The starting design is a 126-residue nanobody against the Mu-like prophage FluMu N-terminal domain-containing protein from Mesorhizobium. All structures and binding effects here are computed, and only experiments could confirm them.

Target sequence: MSAMKAVSVLISVRVAQEGNVHGREIIKGTDDEIPEEMFESLAKAGYVEAIASGKKGKKTKPSADEAREAMIADLGALSDDELAGIIKAEKITVDAADSRDAVLGKIADARIAAQA

Starting nanobody: QVQLVESGGGLVQAGGSLRLSCAVSGRTSSIFIIGWFRQAPGKEREFVAGISDIDDRTYVADSAKGRFTISRDNAKNSVYLQMDSLKPEDTALYYCAARDLFSGGSASDPEYYQYWGQGTQVTVSS

In silico complex, binder last:
């Protein structure tokens, strides 16, 4: 196990770990590192996928526009009931004429402002 | 299923007061505005007042401003229309209505309301 490869974990699985005879569990939905020799078998089985080299080297911080677009994309995948919960919990102002897309933008903008 | 049931209508003399109640059942988290419309004989249905289920912002028609107050009691799942200084022109069938988030359009436009009660009659005698 000489070289490690950065991966996104698609399904939690136990992998070998130097110095630990039981290995360790890598967790679905996280980024991790695994031995390169294990990558092909785990990827073929659907447990992991490669992270692009440029993306893992020195991470380029996304621009403000890219971060906002990513937030909106994630919000857009939610149901209307889930969005209603966010709107109430985060105290988003919603006008009667607002479209769904306008409200997604308002939530993203409020979250960005809260991080400042 | 969202259901709206009105009560509190009746006969009252001009200058009097009434309080209408709208009992809301089957409420979903996506309900946005609950409000009141009225329809007098021979006239189009018109918006009276509404209240946001999200932040209690109110919407009141010009004909009702200063006389009618909308409020809600979440513990009783109810919305109220307090009507003071009633005039014969206020005689109408009063409907409770509700609309979902993202329906678009004006708070005063009945086209954007999905849920309607059966109505309660208010009659103001001169």
């Amino acid at each position: 196990m000489s070289a490690m490869k950065a991966v996104s974990v698609l399904i939690s699985v136990r992998v070998a770990q130097e110095g630990n005879v039981h290995g360790r569990e890598i967790i679905k939905g996280t980024d991790d590192e695994i031995p390169e020799e294990m990558f092909e078998s785990l990827a073929k089985a659907g447990y992991v996928e490669a992270i692009a080299s440029g993306k893992k080297g020195k991470k380029t911080k996304p621009s403000a526009d890219e971060a906002r677009e990513a937030m909106i994309a994630d919000l857009g995948a939610l149901s209307d009931d889930e969005l209603a919960g966010i709107i109430k919990a985060e105290k988003i102002t919603v006008d009667a004429a607002d479209s769904r897309d306008a409200v997604l933008g308002k939530i993203a903008d409020a979250r960005i402002a809260a991080q400042a | 299923q969202v259901q709206l049931v009105e009560s509190g209508g009746g006969l009252v003399q001009a200058g009097g007061s009434l309080r209408l109640s709208c009992a809301v059942s089957g409420r979903t988290s996506s309900i946005f505005i609950i409000g009141w419309f009225r329809q007098a004989p021979g006239k189009e249905r018109e918006f009276v007042a509404g209240i946001s289920d999200i932040d209690d912002r109110t919407y009141v028609a010009d004909s009702a401003k200063g006389r009618f107050t909308i409020s809600r009691d979440n513990a009783k799942n109810s919305v109220y229309l307090q009507m003071d200084s009633l005039k014969p022109e206020d005689t109408a069938l009063y409907y409770c209505a509700a609309r979902d988030l993202f329906s678009g359009g004006s708070a005063s436009d009945p086209e954007y309301y999905q849920y309607w009660g059966q109505g309660t009659q208010v009659t103001v005698s001169s």

Numbering runs sequentially along each chain rather than following an antibody scheme. The nanobody sits against the target's helix from Asp80 to Lys88, the loop from Thr93 to Ser99, and the helical residues Arg100 and Val103.

In the binder's CDR1, Ser29 hydrogen-bonds to the target's Asp81 and Phe32 lies on the loop. In CDR2, Asp53 and Arg57 form salt bridges with the target's Lys88 and Asp95, while Ile54 leans on the helix. CDR3 contributes a hydrogen bond from Arg99 and packing from Leu101 and Phe102.

## Round 1: Phe32

Problem: The binder's Phe32 rests on the target's Val94, Asp95 and Ala96. What happens when F32Y adds a hydroxyl?

Solution: Predicted affinity is lower, and no reliable pose emerges. The hydroxyl may be hard to accommodate against the loop.

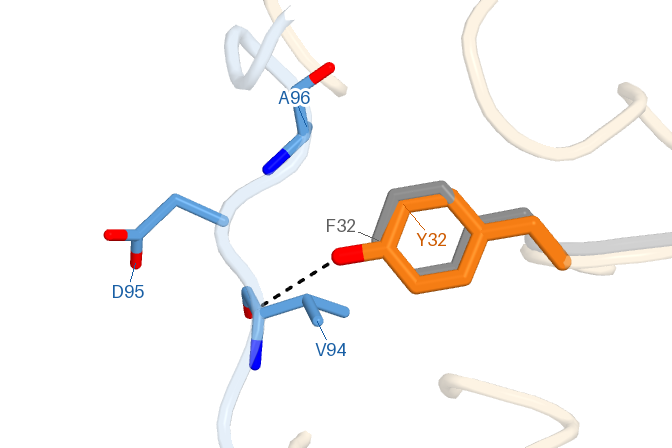
F32Y beside the target's Val94, Asp95 and Ala96, with the old side chain gray, the new one orange and target residues blue. Each close-up shows one of several predicted models, with close polar atoms joined by dashes; some don't hold up in repeat predictions, and the text doesn't count them.

## Round 2: Phe102

Problem: The binder's Phe102 nestles among the target's Asp80, Leu83, Arg100 and Val103. How does F102Y fare?

Solution: It underperforms in silico, and its placement is uncertain. This partly hydrophobic pocket probably prefers a ring without a polar tip.

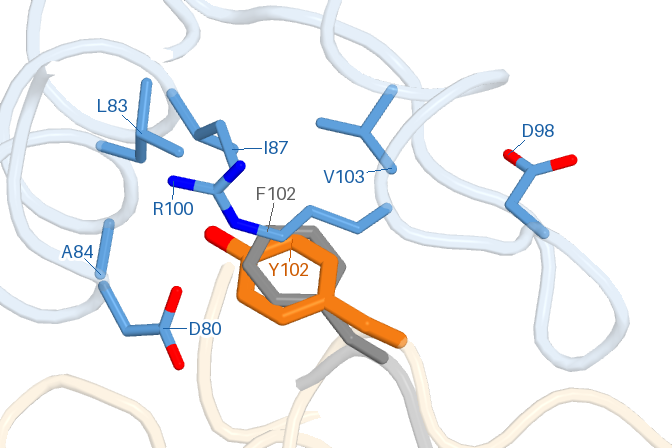
F102Y with the target's Asp80, Leu83, Arg100 and Val103.

## Round 3: Phe32

Problem: F32V swaps the ring lying on the target's Val94, Asp95 and Ala96 for a small branched side chain. What follows?

Solution: Predicted affinity is far lower, again without a trustworthy pose. Since tyrosine also loses, phenylalanine's particular size and nonpolar character seem to matter.

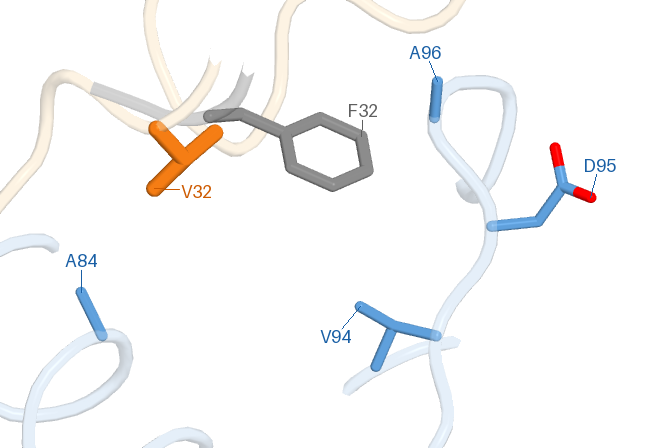
F32V near the target's Val94, Asp95 and Ala96.

## Round 4: Phe102

Problem: Can F102L stand in for the ring that touches the target's Asp80, Leu83, Arg100 and Val103?

Solution: The replacement is predicted to be harmful. Leucine keeps the other pocket contacts but misses Leu83, although the binder's Tyr59 now meets the target's Ala96. Leucine probably underfills a space that suits phenylalanine.

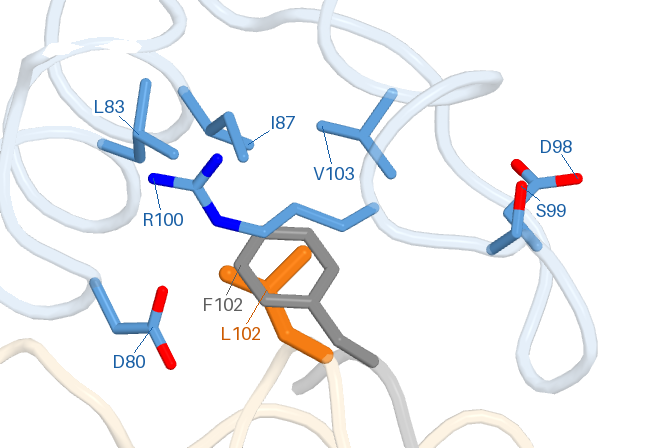
F102L among the target's Asp80, Leu83, Arg100 and Val103.

## Round 5: Gly104

Problem: The binder's Gly104, in CDR3, only grazes the target's Ala96, Ala97 and Asp98. What does G104M do?

Solution: Predicted affinity drops, and the complex cannot be placed with confidence. There may be little room for a side chain, or CDR3 may need glycine's flexibility.

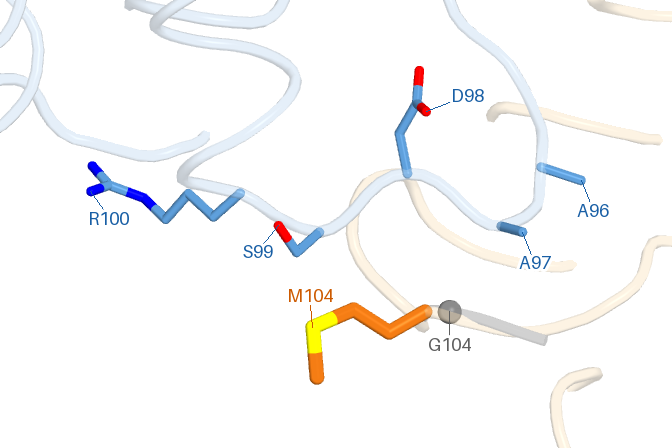
G104M alongside target residues Ala96 to Arg100.

## Round 6: Ser52 and Gln114

Problem: Neither Ser52 in the binder's CDR2 nor Gln114 in its CDR3 has a lasting target contact. How do S52Q and Q114E perform together?

Solution: The pair outperforms in silico and joins the running best. Gln52 hydrogen-bonds to the backbone of the target's Val94, while Glu114 stays out of contact. The binder's Ile31, Ile33 and Ile54 pick up the target's Asp80, Ala96 and Ala84, respectively, and Phe32 leaves the target loop. Glutamine's longer reach may help, but neither replacement is tested alone.

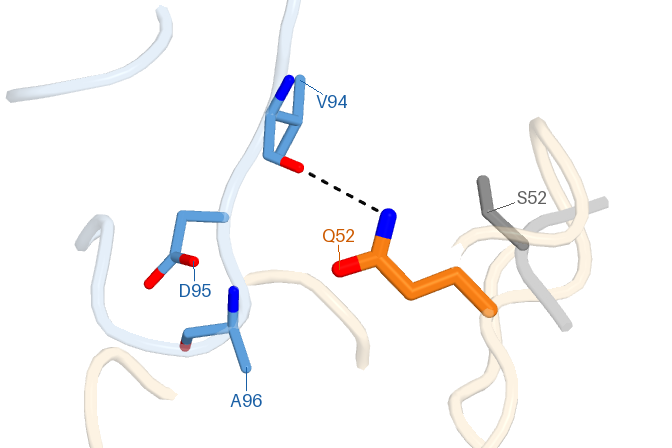
S52Q next to the target's Val94, Asp95 and Ala96.

## Round 7: Asp100

Problem: The binder's Asp100, in CDR3, sits close to the target's Asp80. What comes of D100N?

Solution: Predicted affinity is higher, and the replacement is carried forward. Asn100 only brushes Asp80, so the likely benefit is relief from repulsion between negative charges, with little change in shape.

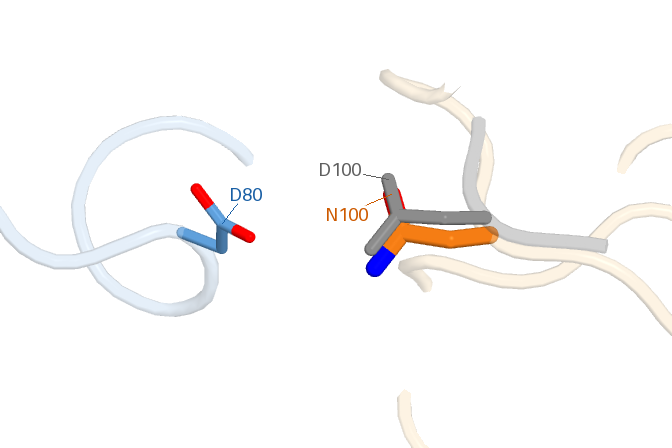
D100N opposite the target's Asp80.

## Round 8: Gly104

Problem: The binder's Gly104 now skims the target loop from Ala96 to Ser99. How does G104D compare?

Solution: It underperforms badly in silico, even though Asp104 touches the target's Ser99. As with methionine, crowding or lost flexibility could be responsible, perhaps compounded by the charge of the target's nearby Asp98.

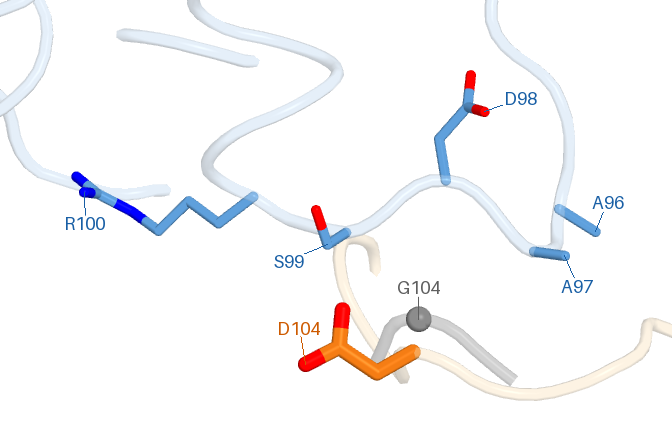
G104D beside target residues Ala96 to Arg100.

## Round 9: Arg99

Problem: The binder's Arg99 lies against the target's Ala96 and hydrogen-bonds to its backbone. What is the effect of R99N?

Solution: It is predicted to be very harmful. Asn99 has no stable target contact, and the binder's Ile33, Arg57 and Tyr59 lose packing on the loop. A new backbone hydrogen bond from the binder's Gly105 to the target's Ala97 does not compensate. Asparagine is probably too short to anchor this region.

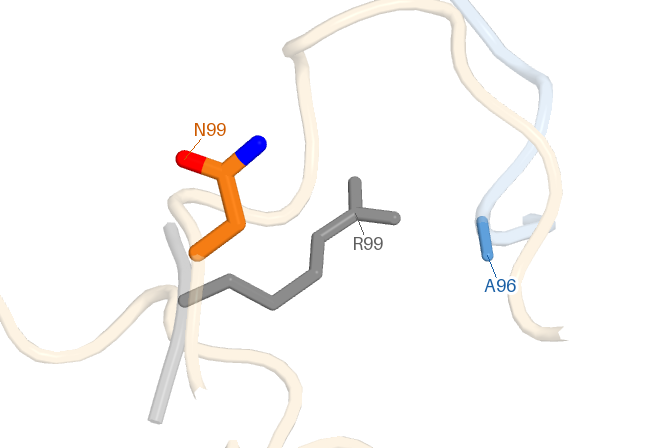
R99N with the target's Ala96.

## Round 10: Ile54

Problem: The binder's Ile54 leans on Ala84, Ile87 and Lys88 of the target helix. What happens with I54E?

Solution: Predicted affinity is lower. Glu54 retains Ile87 and Lys88 but loses Ala84 and forms no salt bridge. Some contacts appear elsewhere, while the binder's Arg57 and Tyr59 loosen their hold on the target loop. A charge seems poorly suited to this largely nonpolar patch.

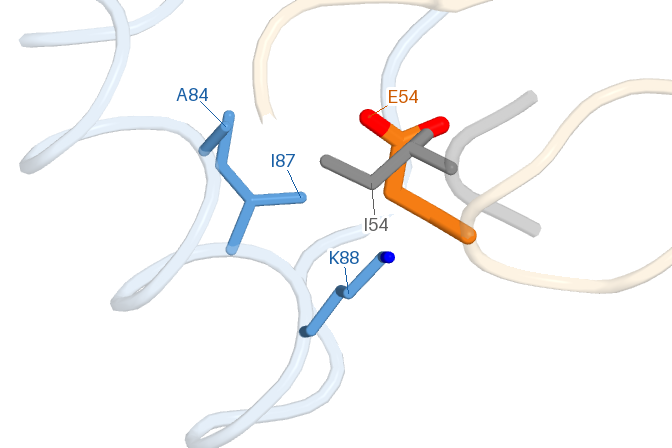
I54E against the target's Ala84, Ile87 and Lys88.

## Round 11: Ile33

Problem: The binder's Ile33, in CDR1, presses on the target's Ala96. How does the polar replacement I33N do?

Solution: Predicted affinity falls steeply, with no dependable pose. An amide is probably a poor partner for alanine's methyl group, and it may also disturb the binder's own packing.

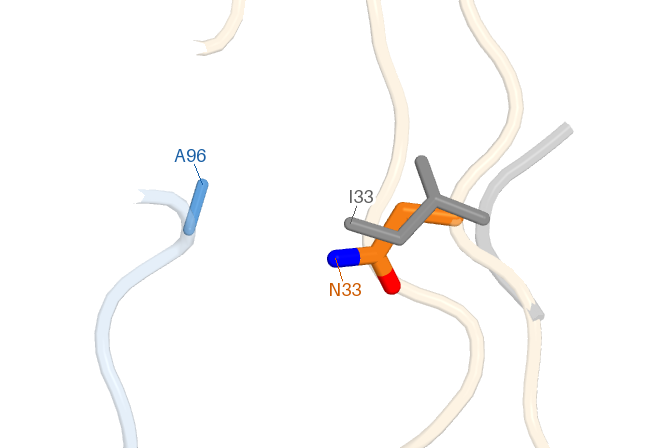
I33N near the target's Ala96.

## Round 12: Ser30

Problem: The binder's Ser30, in CDR1, makes only glancing contact with the target's Ala84. What does S30N change?

Solution: It is predicted to be harmless but brings no clear gain, so serine stays. Asn30 merely grazes the target's Lys88, suggesting a peripheral position.

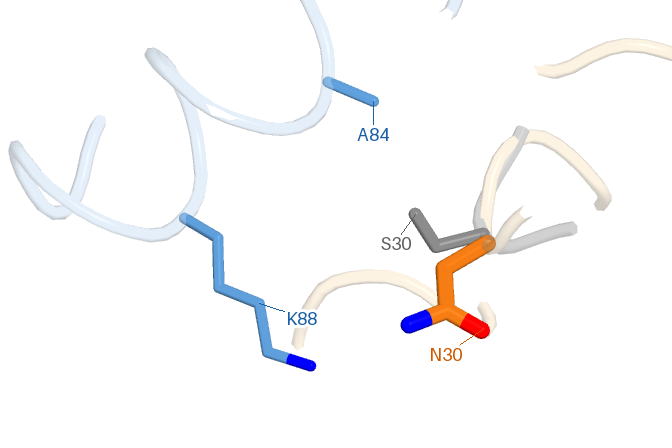
S30N with the target's Ala84 and Lys88.

## Round 13: Tyr59

Problem: The binder's Tyr59, in CDR2, covers the target's Ala96 and hydrogen-bonds to its backbone. Where does Y59E leave the design?

Solution: It underperforms in silico. Glu59 makes no lasting contact, and the binder's Arg57 and Arg99 lose packing on the loop. Glutamate offers neither a ring nor a hydrogen-bond donor, which probably explains the decline.

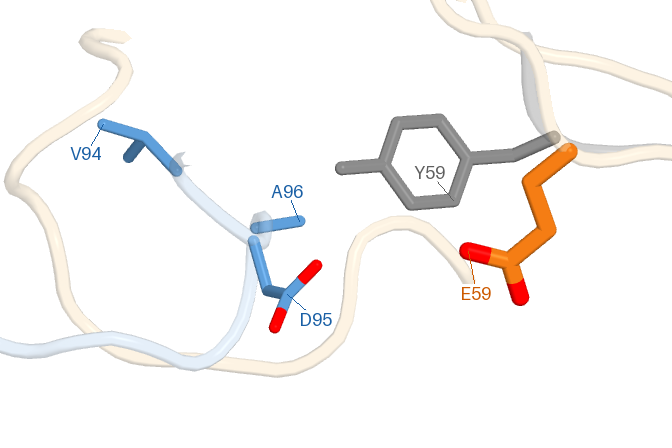
Y59E beside the target's Val94, Asp95 and Ala96.

## Round 14: Ile31

Problem: The binder's Ile31, in CDR1, rests on the target's Asp80. What results from I31K?

Solution: The replacement is predicted to be helpful and enters the running best. Lys31 lies along the target's Asp80 and Asp81, forming a salt bridge with the latter. The binder's Thr28 and Ser29 also gain contacts with Asp81. A positive charge likely complements this acidic end of the helix.

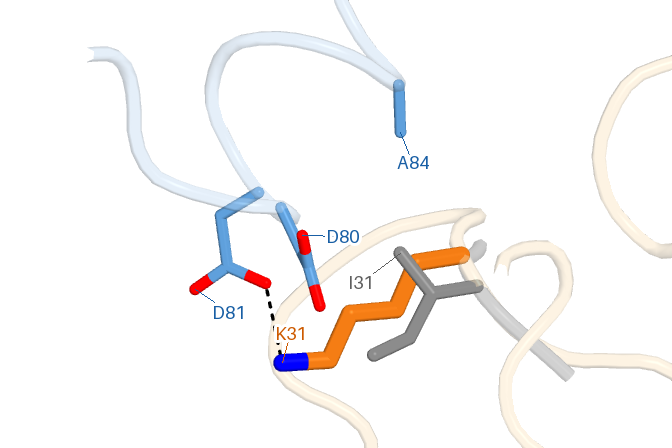
I31K facing the target's Asp80, Asp81 and Ala84.

## Round 15: Ile54

Problem: I54V trims a carbon from the side chain touching the target's Ala84, Ile87 and Lys88. How does the design respond?

Solution: Predicted affinity rises, and valine is kept. Val54 holds Ala84 and Ile87 but lets go of Lys88, and the binder's Thr28 loses its hydrogen bond to the target's Asp81. These losses do not explain the gain, though a compact nonpolar group may fit more comfortably.

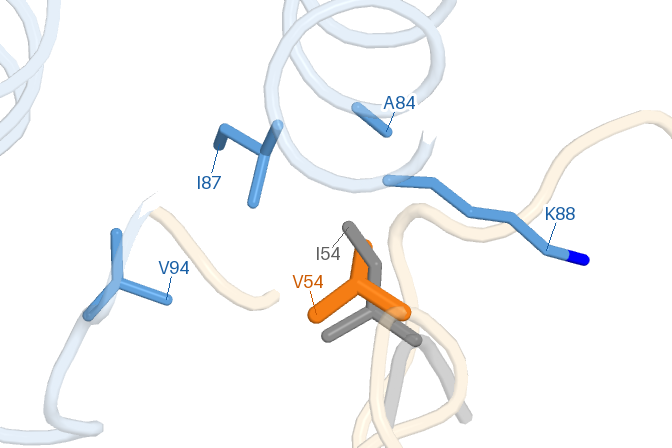
I54V against the target's Ala84, Ile87 and Lys88.

## Round 16: Arg57

Problem: The binder's Arg57 packs against the target's Asp95, forms a salt bridge with it and hydrogen-bonds to the Val94 backbone. What about R57K?

Solution: Predicted affinity is essentially unchanged, and arginine remains. Lys57 keeps only the salt bridge, suggesting that charge matters most here.

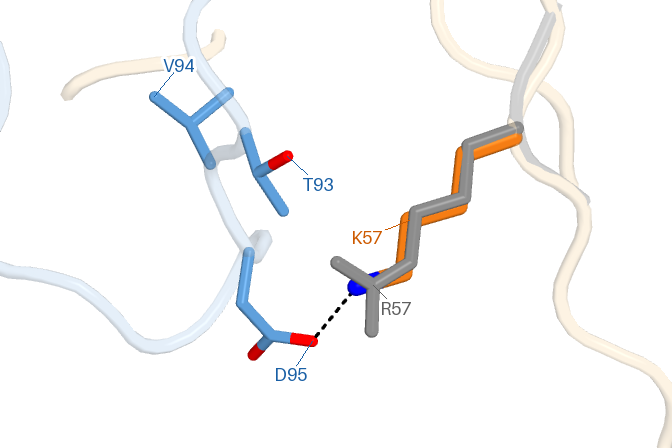
R57K with the target's Thr93, Val94 and Asp95.

## What this target wants

The best design overall comes from round 15 and carries I31K, S52Q, I54V, D100N and Q114E. It far outperforms the start in silico, and its interface is predicted with confidence.

Final nanobody: QVQLVESGGGLVQAGGSLRLSCAVSGRTSSKFIIGWFRQAPGKEREFVAGIQDVDDRTYVADSAKGRFTISRDNAKNSVYLQMDSLKPEDTALYYCAARNLFSGGSASDPEYYEYWGQGTQVTVSS

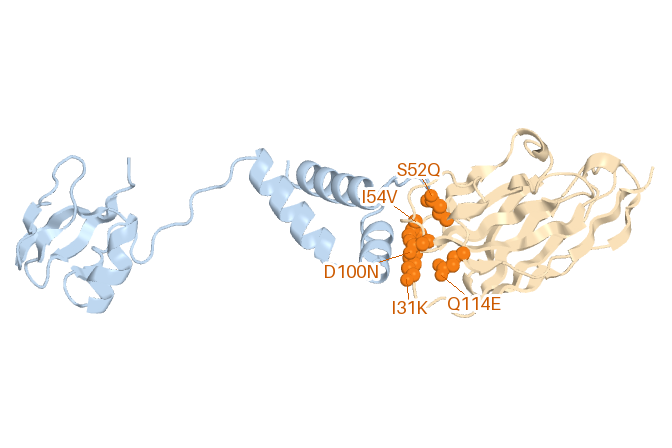
The final complex, with the target pale blue, the binder pale orange and side chains that differ from the start as orange spheres.

Near the target's Asp80 and Asp81, the predictions favor a positive charge at binder position 31 and a neutral amide at 100, which hydrogen-bonds to Asp80 in the final model. They favor a small hydrophobe at 54, against the target's Ala84 and Ile87, and phenylalanine at 102, in the pocket lined by Leu83 and Val103.

Along the target loop, they favor the binder's Ile33, Tyr59 and Arg99 around Ala96, with arginine or lysine at 57 facing Asp95. Gln52 and Glu114 are supported only as a pair, and neither shows a steady contact in the final model.

The predictions argue against acidic side chains at binder positions 54, 59, 100 and 104, and against asparagine at 33 or 99. They also favor leaving Gly104 and both interface phenylalanines alone, although Phe32 is tested only in the starting design, where it still lies on the target loop.